The target is a DSBA-like thioredoxin domain-containing protein from Bacillota.

Target sequence: MEVFLMSDLEIHIDFACPFSYLGGEKYLQFLEKNNQPLDKFRFRSFQLQPNDNNQNPSYLDNRMKGSNFNSKEEYISFFNNGIGKAANELGLHYDVEHIVSKNSINAHLGLQFAIEQGKQAEYFREVMAGHWEQGKDYFDITYIEGVLRSLNLDVESFHQHLEQYKQGVADDIMLANQRGIHSVPTFYKDRVLLNGTGSDDIFETF

Starting minibinder sequence: MEALQKFQKKLLKEIKKALREGDTELADELIEQFNELSEIQAEPDFMENYPEKERRAVEAVEEEGEPSPATQAKIWIKILRQ

Computed backbone of the complex, before any changes:
């Protein structure tokens, strides 16, 4: 029975997903506002584009392909007035023009390590801000290493156990499929699936 | 979005109650409905007609008097899927 109460809330996320940043940060800020530990929950890795070959690394260019927007400026305005407006309420400032869109695998490998080391929240915030707000390339392993060092984590240990973290990512994706989760972010607890970024009212009830 | 969020919060409370009471059949039904509402909200075009659908759903629930949480969820899902 209390295994079921020990089933803490989990958030399936992808670093390539702008709503995953918004939803994860909303929950972290909710915990902070309620004086709760930032490790009260677990991030679970998910990849929207697991086979991204990095051929088209401009997020903005990718979003413009096949779109009905008449210009990049129109798309940027749409983005800023939509998710960007909600993000501003959390103190987040997306930099749409400079986002590097590459395979998120290395960001997730670092996440698995950071979770193991008790630095989940700090890692999530640093890599997400780097990617969405600062034009950082999270596929560049030297960037991920720099983030880990800034959190006082042992980069040599990260590399020595890399196969473990690859398996962790694979296991998290399998778990999402077993749970019927096909979009991110998704909050999961006790068989309940909340798709989308959530809200404080829902978080209080979860 | 306000009315739907209020209903989802209520539905989540009813799910937790059903689980605590061991009412497995009710819990399963409410969980399935909650998860379907979450899925609908994740669809790319969800917001296009949402204000009108919200109004219709609120009115339809009120017309049923005091419907059960499961009946309320059926009404919301039906209207949101139209």
């Amino acid at each position: 029975m209390e295994v079921f109460l020990m089933s803490d809330l989990e958030i399936h996320i992808d670093f390539a997903c702008p709503f995953s940043y918004l939803g994860g940060e909303k929950y972290l800020q909710f915990l902070e506002k309620n004086n709760q530990p930032l490790d009260k929950f677990r991030f679970r890795s998910f990849q929207l584009q697991p086979n991204d070959n990095n051929q088209n690394p401009s997020y903005l260019d990718n979003r413009m392909k096949g779109s009905n927007f008449n210009s990049k400026e129109e798309y940027i305005s749409f983005f800023n007035n939509g998710i960007g407006k909600a993000a501003n309420e959390l103190g987040l400032h997306y930099d749409v023009e400079h986002i590097v869109s590459k395979n998120s695998i290395n960001a997730h490998l670092g996440l698995q390590f950071a979770i193991e080391q008790g630095k989940q929240a700090e890692y999530f915030r640093e890599v997400m801000a780097g990617h969405w707000e600062q034009g950082k390339d999270y596929f560049d392993i030297t960037y991920i290493e720099g983030v880990l060092r800034s959190l006082n984590l042992d980069v040599e240990s990260f590399h020595q156990h890399l196969e473990q973290y690859k398996q962790g990512v694979a296991d998290d994706i399998m778990l999402a499929n077993q749970r019927g989760i096909h979009s991110v972010p998704t909050f999961y607890k006790d068989r309940v699936l909340l798709n989308g970024t959530g809200s404080d009212d829902i978080f209080e009830t979860f | 979005m306000e009315a739907l969020q209020k209903f989802q919060k209520k539905l989540l409370k009813e799910i937790k109650k059903a689980l605590r009471e061991g009412d497995t059949e009710l819990a399963d039904e409410l969980i399935e409905q909650f998860n379907e509402l979450s899925e609908i909200q994740a669809e790319p075009d969800f917001m296009e007609n949402y204000p009108e659908k919200e109004r219709r759903a609120v009115e339809a629930v009120e017309e049923e008097g005091e419907p059960s949480p499961a009946t309320q969820a059926k009404i919301w899902i039906k209207i949101l899927r139209q």

Every structure and binding effect described here was predicted by computation, not measured.

The first candidate put Q5S, K9R and D28Q into the binder and was predicted to weaken binding. In the starting design, Q5 on helix 1 had grazed target I202, K9 had rested against target D201 and T205, and D28 on helix 2 had formed a salt bridge with target R191. The mutant could not be placed on the target with confidence. Glutamine lacks the charge for that salt bridge, which made D28Q a plausible culprit, though no mutation was tested alone. The starting design remained the reference, the best design so far.

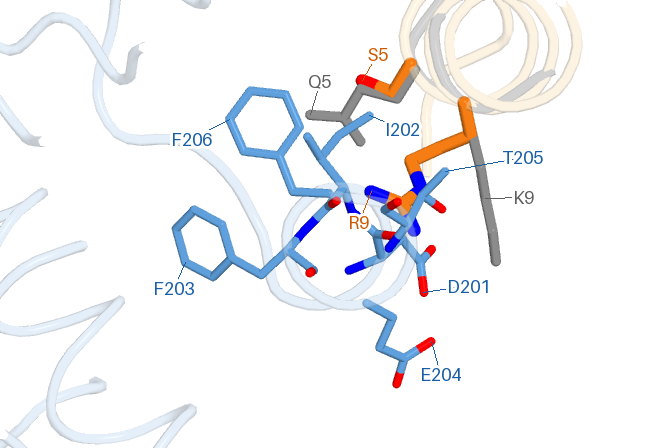
K9R and Q5S laid onto the reference pose near target D201, I202 and T205, with old side chains in gray, new ones in orange and target residues in blue. Throughout, dashed lines are the polar contacts of just the one model drawn; a bond that most other predictions lack is treated as absent in the text.

R55D with Q72I was likely neutral for binding relative to the reference. These binder positions, on helices 3 and 4, had no lasting contact with the target before or after, which probably explains why even a charge reversal mattered so little. Neither mutation was kept.

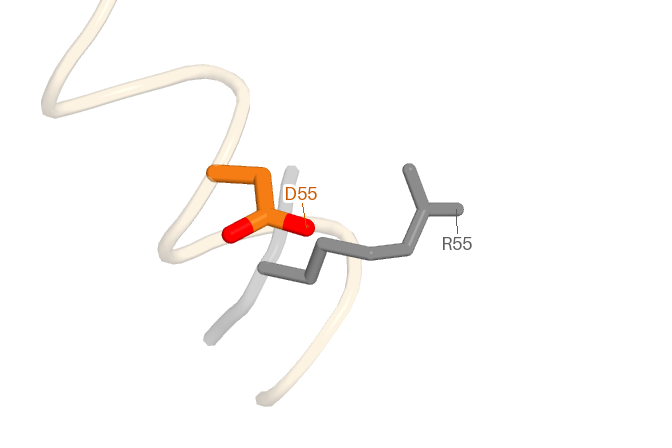
R55D, with no target residue near enough to be drawn.

N35W, S38L and E39S together rendered the binder far less potent in the prediction. On helix 2, N35 had hydrogen bonded to the backbone of target R191 and L193, S38 had done so to the backbone of L193 while lying against L194 and N195, and E39 had only brushed N195. No reliable complex emerged for the mutant. Exposed backbone along a strand suits small polar partners, so the bulky tryptophan and leucine may have both broken hydrogen bonds and crowded the surface. All three mutations were dropped.

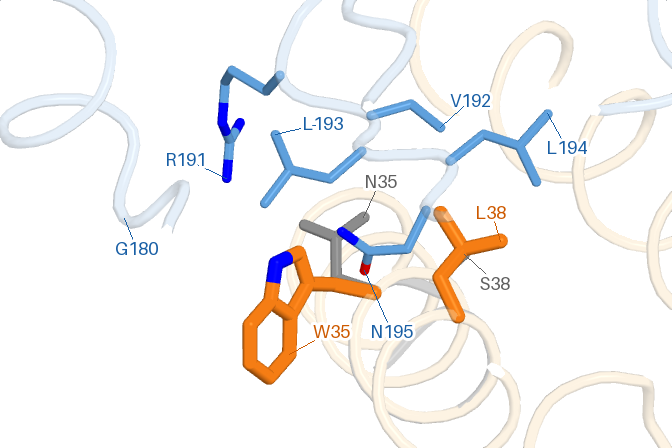
N35W and S38L laid onto the reference pose beside target R191, V192, L193, L194 and N195.

The L19R mutant was expected to bind more avidly than the reference. The leucine on helix 1 had leaned on target F4, whereas the arginine lay against target D190, forming a salt bridge with it and a hydrogen bond to its backbone. Those polar contacts apparently outweighed having a positive charge close to target R191. The packing around target V192 also shifted, with binder I31 gaining contact as L12 and I15 lost it. This candidate became the reference.

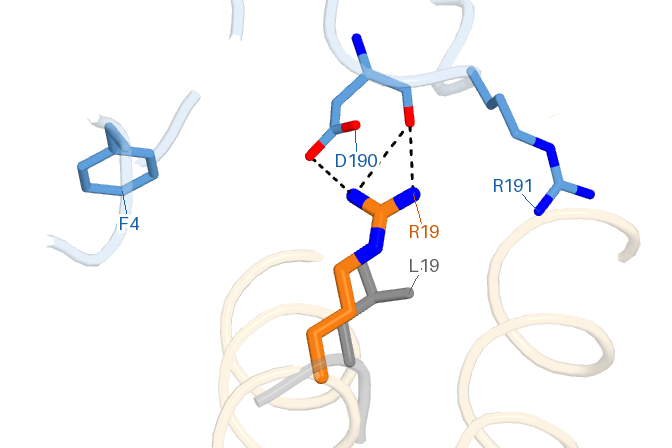
L19R with target F4, D190 and R191.

Introducing R20Y and F34M left predicted binding about as it was. Binder position 20 did not engage the target with either side chain. F34 on helix 2 had packed against target V192, L193 and L194, which the slimmer, more flexible methionine only skimmed. Binder I15 and S38 picked up packing on V192 and L193 respectively, perhaps compensating, while R19 lost its salt bridge to target D190. The reference did not change.

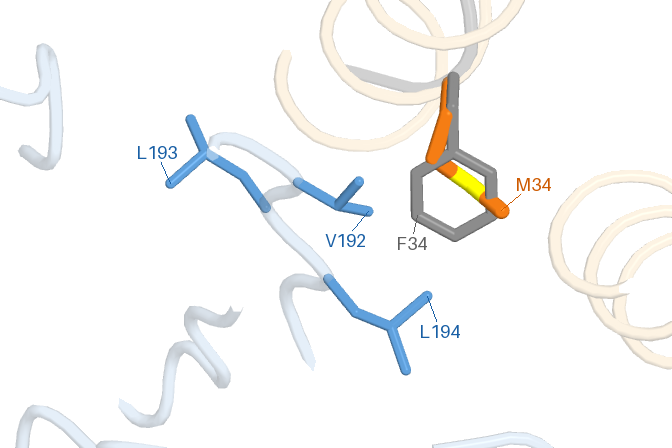
F34M with target V192, L193 and L194.

K16H with P69I was likely beneficial for binding, going by the prediction. Histidine at position 16 on helix 1 made the same hydrogen bond to the backbone of target T205 that lysine had made, and position 69 on helix 4 stayed clear of the target. The contacts therefore did not explain the gain, and neither mutation could be credited alone. Both joined L19R in the new reference.

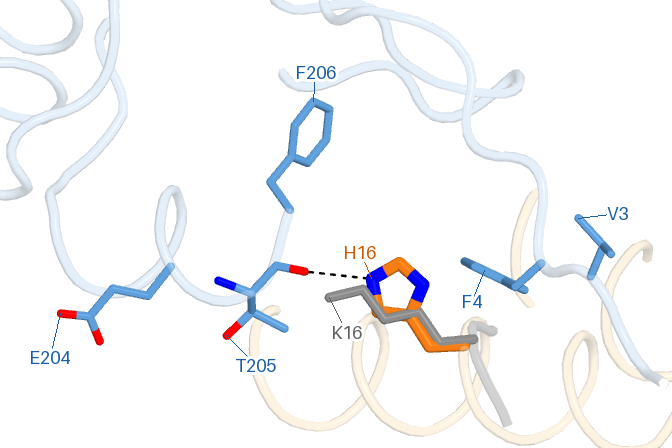
K16H with target V3, F4, E204, T205 and F206.

R19Q, F34Y and N35K made the binder much less potent by prediction. The mutant had no dependable bound pose, so the reasons could only be inferred from the old contacts. Glutamine could not keep R19's charge pairing with target D190, and tyrosine brought a hydroxyl toward the hydrophobic patch of target V192, L193 and L194. Lysine was a poor substitute for N35's amide, which can both donate to and accept from the target backbone, and it added positive charge near target R191. Any of these could have contributed, and none was retained.

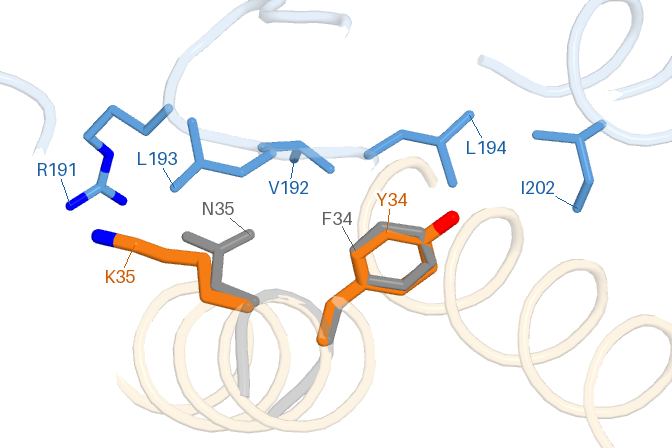
F34Y and N35K laid onto the reference pose near target R191, V192, L193, L194 and I202.

The A42Y, R55K mutant was expected to bind less avidly than the reference. On helix 2, A42 had touched target N195, and the tyrosine extended that contact to G196, while position 55 remained away from the target. Binder K13 gained packing on target T205, but F34 came off target L193 and L194. The large ring may have bought its extra contact at the expense of the central hydrophobic packing. The candidate was set aside.

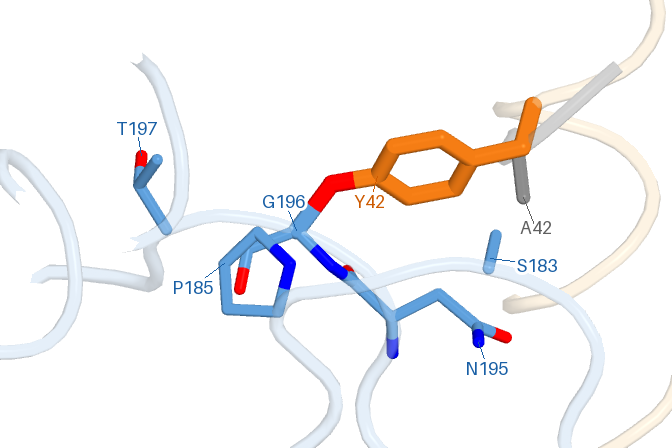
A42Y with target S183, P185, N195, G196 and T197.

L12F and D28N in the binder sharply weakened predicted binding. L12 on helix 1 had nestled against target I202, T205 and F206, and D28 had paired with target R191. The mutant's position on the target was uncertain. Phenylalanine may have been too large for the leucine's space, and asparagine kept aspartate's shape but removed its charge. This echoed the earlier candidate containing D28Q, although neither isolated position 28. The reference stood.

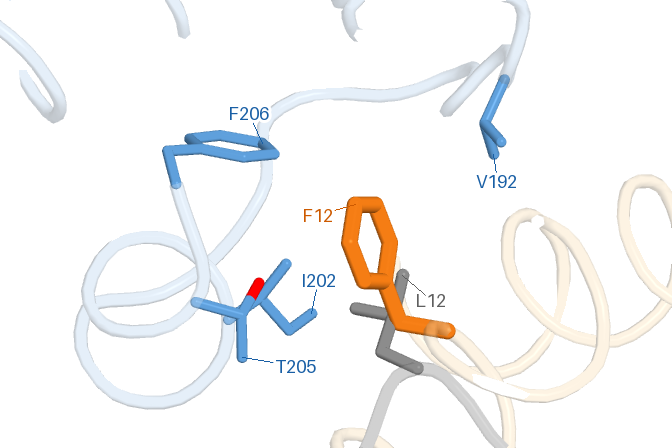
L12F with target V192, I202, T205 and F206.

H16K with R19K was likely detrimental to binding relative to the reference. The contacts offered little explanation: K16 still hydrogen bonded to the backbone of target T205, and K19 kept the packing, backbone hydrogen bond and salt bridge with target D190. The result was consistent with histidine having helped earlier, but arginine's broader guanidinium group might equally have suited D190 better than lysine's amine. H16 and R19 stayed.

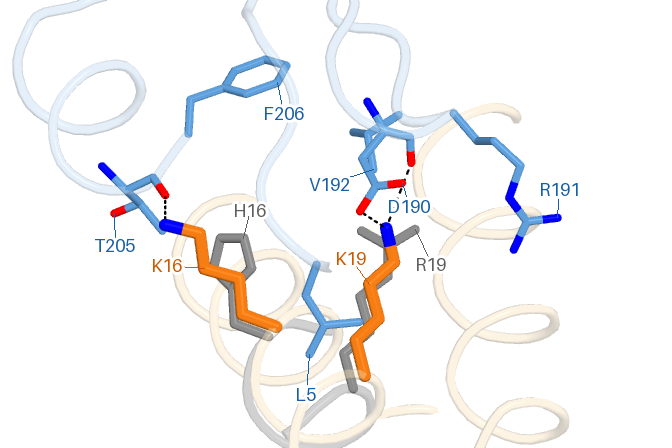
R19K and H16K with target D190, R191, V192, T205 and F206.

N35W with A42H left the binder far less potent in the model. Tryptophan replaced the amide that had bonded to the backbone of target R191 and L193, and histidine added bulk where A42 had met target N195. No trustworthy pose was obtained. Every candidate that replaced N35 had suffered a large predicted loss, which suggested that its hydrogen bonds were central, though it always changed alongside other residues. Both mutations were discarded.

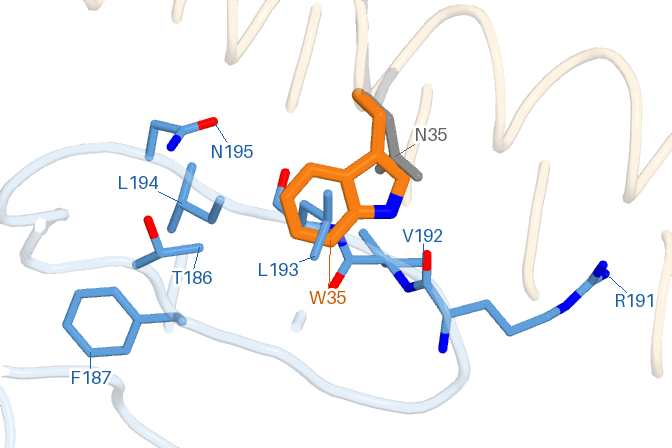
N35W laid onto the reference pose beside target R191, V192, L193, L194 and N195.

The A42Y single mutant was expected to bind less avidly than the reference. The tyrosine again reached beyond target N195 to G196, and binder S38 gained a hydrogen bond to the backbone of N195, but F34 once more lost target L193 and L194. With R55K absent, the predicted loss could be assigned to the tyrosine, which in this background seemed to unsettle the packing of helix 2. It was not adopted.

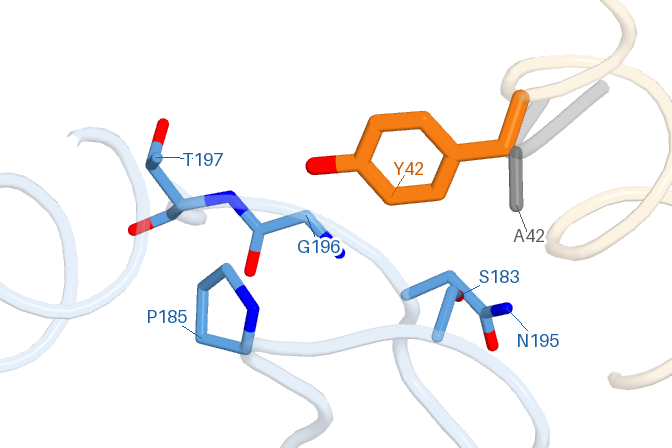
A42Y on its own, with target S183, P185, N195, G196 and T197.

L26K in the binder left computed binding essentially unchanged. Neither leucine nor lysine at this helix 2 position made steady contact with the target, so the added charge presumably had little to act on. Binder L12 lost its contact with target I202 without evident cost. The reference stayed the same.

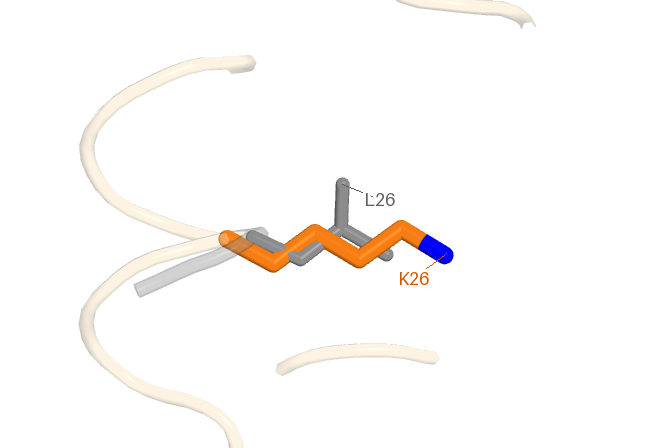
L26K, with no target residue within drawing range.

L12N was likely detrimental to binding, according to the prediction. The asparagine hydrogen bonded to both the backbone and side chain of target T205 and still packed against it, but gave up the leucine's contacts with target I202 and F206. Binder K9 also gained a salt bridge to target E204, and K13 settled against T205. The new polar contacts apparently could not repay the lost hydrophobic burial, so L12 was retained.

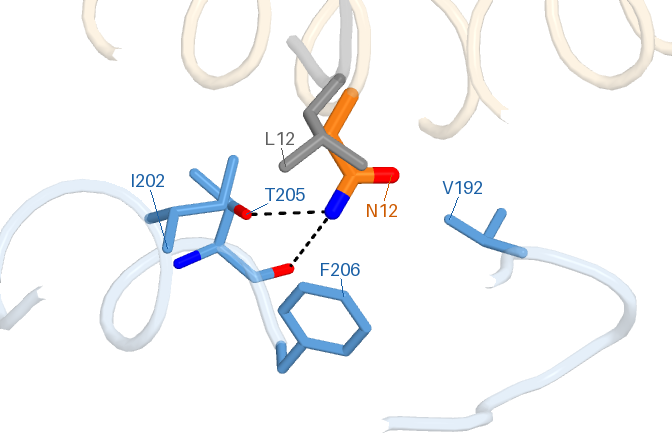
L12N with target V192, I202, T205 and F206.

L26K, Q41M and A42Y together made the binder more potent by prediction. K26 remained off the interface, but M41 on helix 2 packed against target T197, where the glutamine had made no steady contact. Y42 now lay against target S183, V184 and N195 and hydrogen bonded to the backbone of P185 and G196, while binder F34 kept its packing. Since A42Y alone had been unfavorable and L26K alone neutral, the methionine may have helped the tyrosine seat between these target loops, though Q41M was never tested by itself. All three mutations entered the reference.

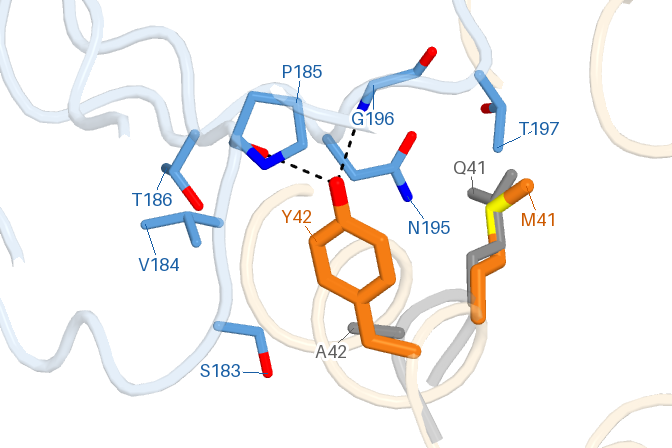
A42Y and Q41M with target S183, V184, P185, N195, G196 and T197.

The M1Q, K9F mutant was expected to bind far less avidly than the reference. Binder M1 had packed against target T197, and the glutamine let go of it. K9 had lain along target D201, I202 and T205 with a salt bridge to D201, whereas the uncharged phenylalanine kept only the packing on D201 and T205. Elsewhere, binder L12 lost target F206, M41 lost T197, and Y42's backbone hydrogen bond moved from target P185 to V184. Despite new packing of binder S38 on target N195, the losses suggested a loosening across the interface, which could not be pinned on either mutation. Neither was kept.

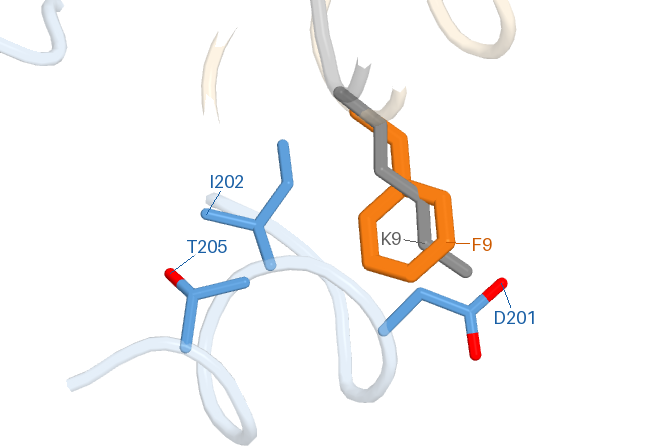
K9F with target D201, I202 and T205.

The best design overall carried K16H, L19R, L26K, Q41M, A42Y and P69I. It was predicted to bind far better than the starting design, with a confidently modelled interface.

Final sequence: MEALQKFQKKLLKEIHKARREGDTEKADELIEQFNELSEIMYEPDFMENYPEKERRAVEAVEEEGEPSIATQAKIWIKILRQ

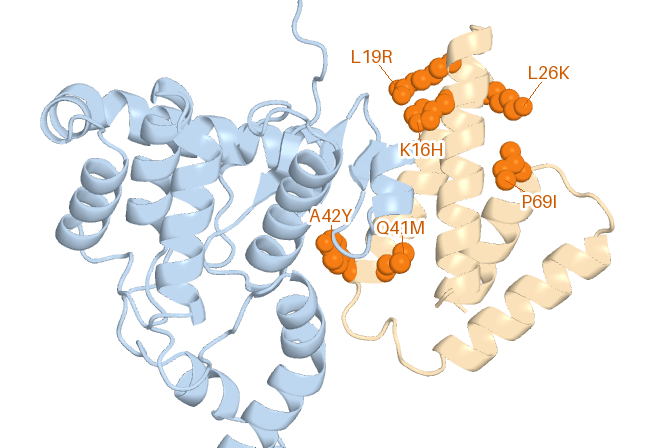
The final complex, with the target in pale blue, the binder in pale orange and the side chains that differ from the start as orange spheres.

Against this target, the predictions favored a binder whose helix 2 follows the target's R191 to N195 stretch, with small polar N35 and S38 bonding to its backbone and hydrophobic I31 and F34 covering V192 and its neighbors. Methionine was tolerated at binder position 34. On helix 1, they favored leucine at 12 against target I202, T205 and F206, and a hydrogen bond from position 16, histidine in the best design, to the T205 backbone. Around that core they favored binder K9 opposite target D201, D28 opposite R191 and R19 against D190, although the last of these kept its packing and backbone hydrogen bond without a salt bridge in the final model. Binder Y42 paid off among the target loops only in the company of M41 and K26, with M41 and M1 both resting on target T197.

The predictions argued against a polar residue at binder position 12 and against Y42 on its own. Less certainly, because those mutations came in groups, they disfavored bulky replacements at 12, 35 and 38 and loss of charge at 9, 19 and 28. Mutations at the non-contacting positions 20, 26, 55 and 72 showed little sign of affecting predicted binding.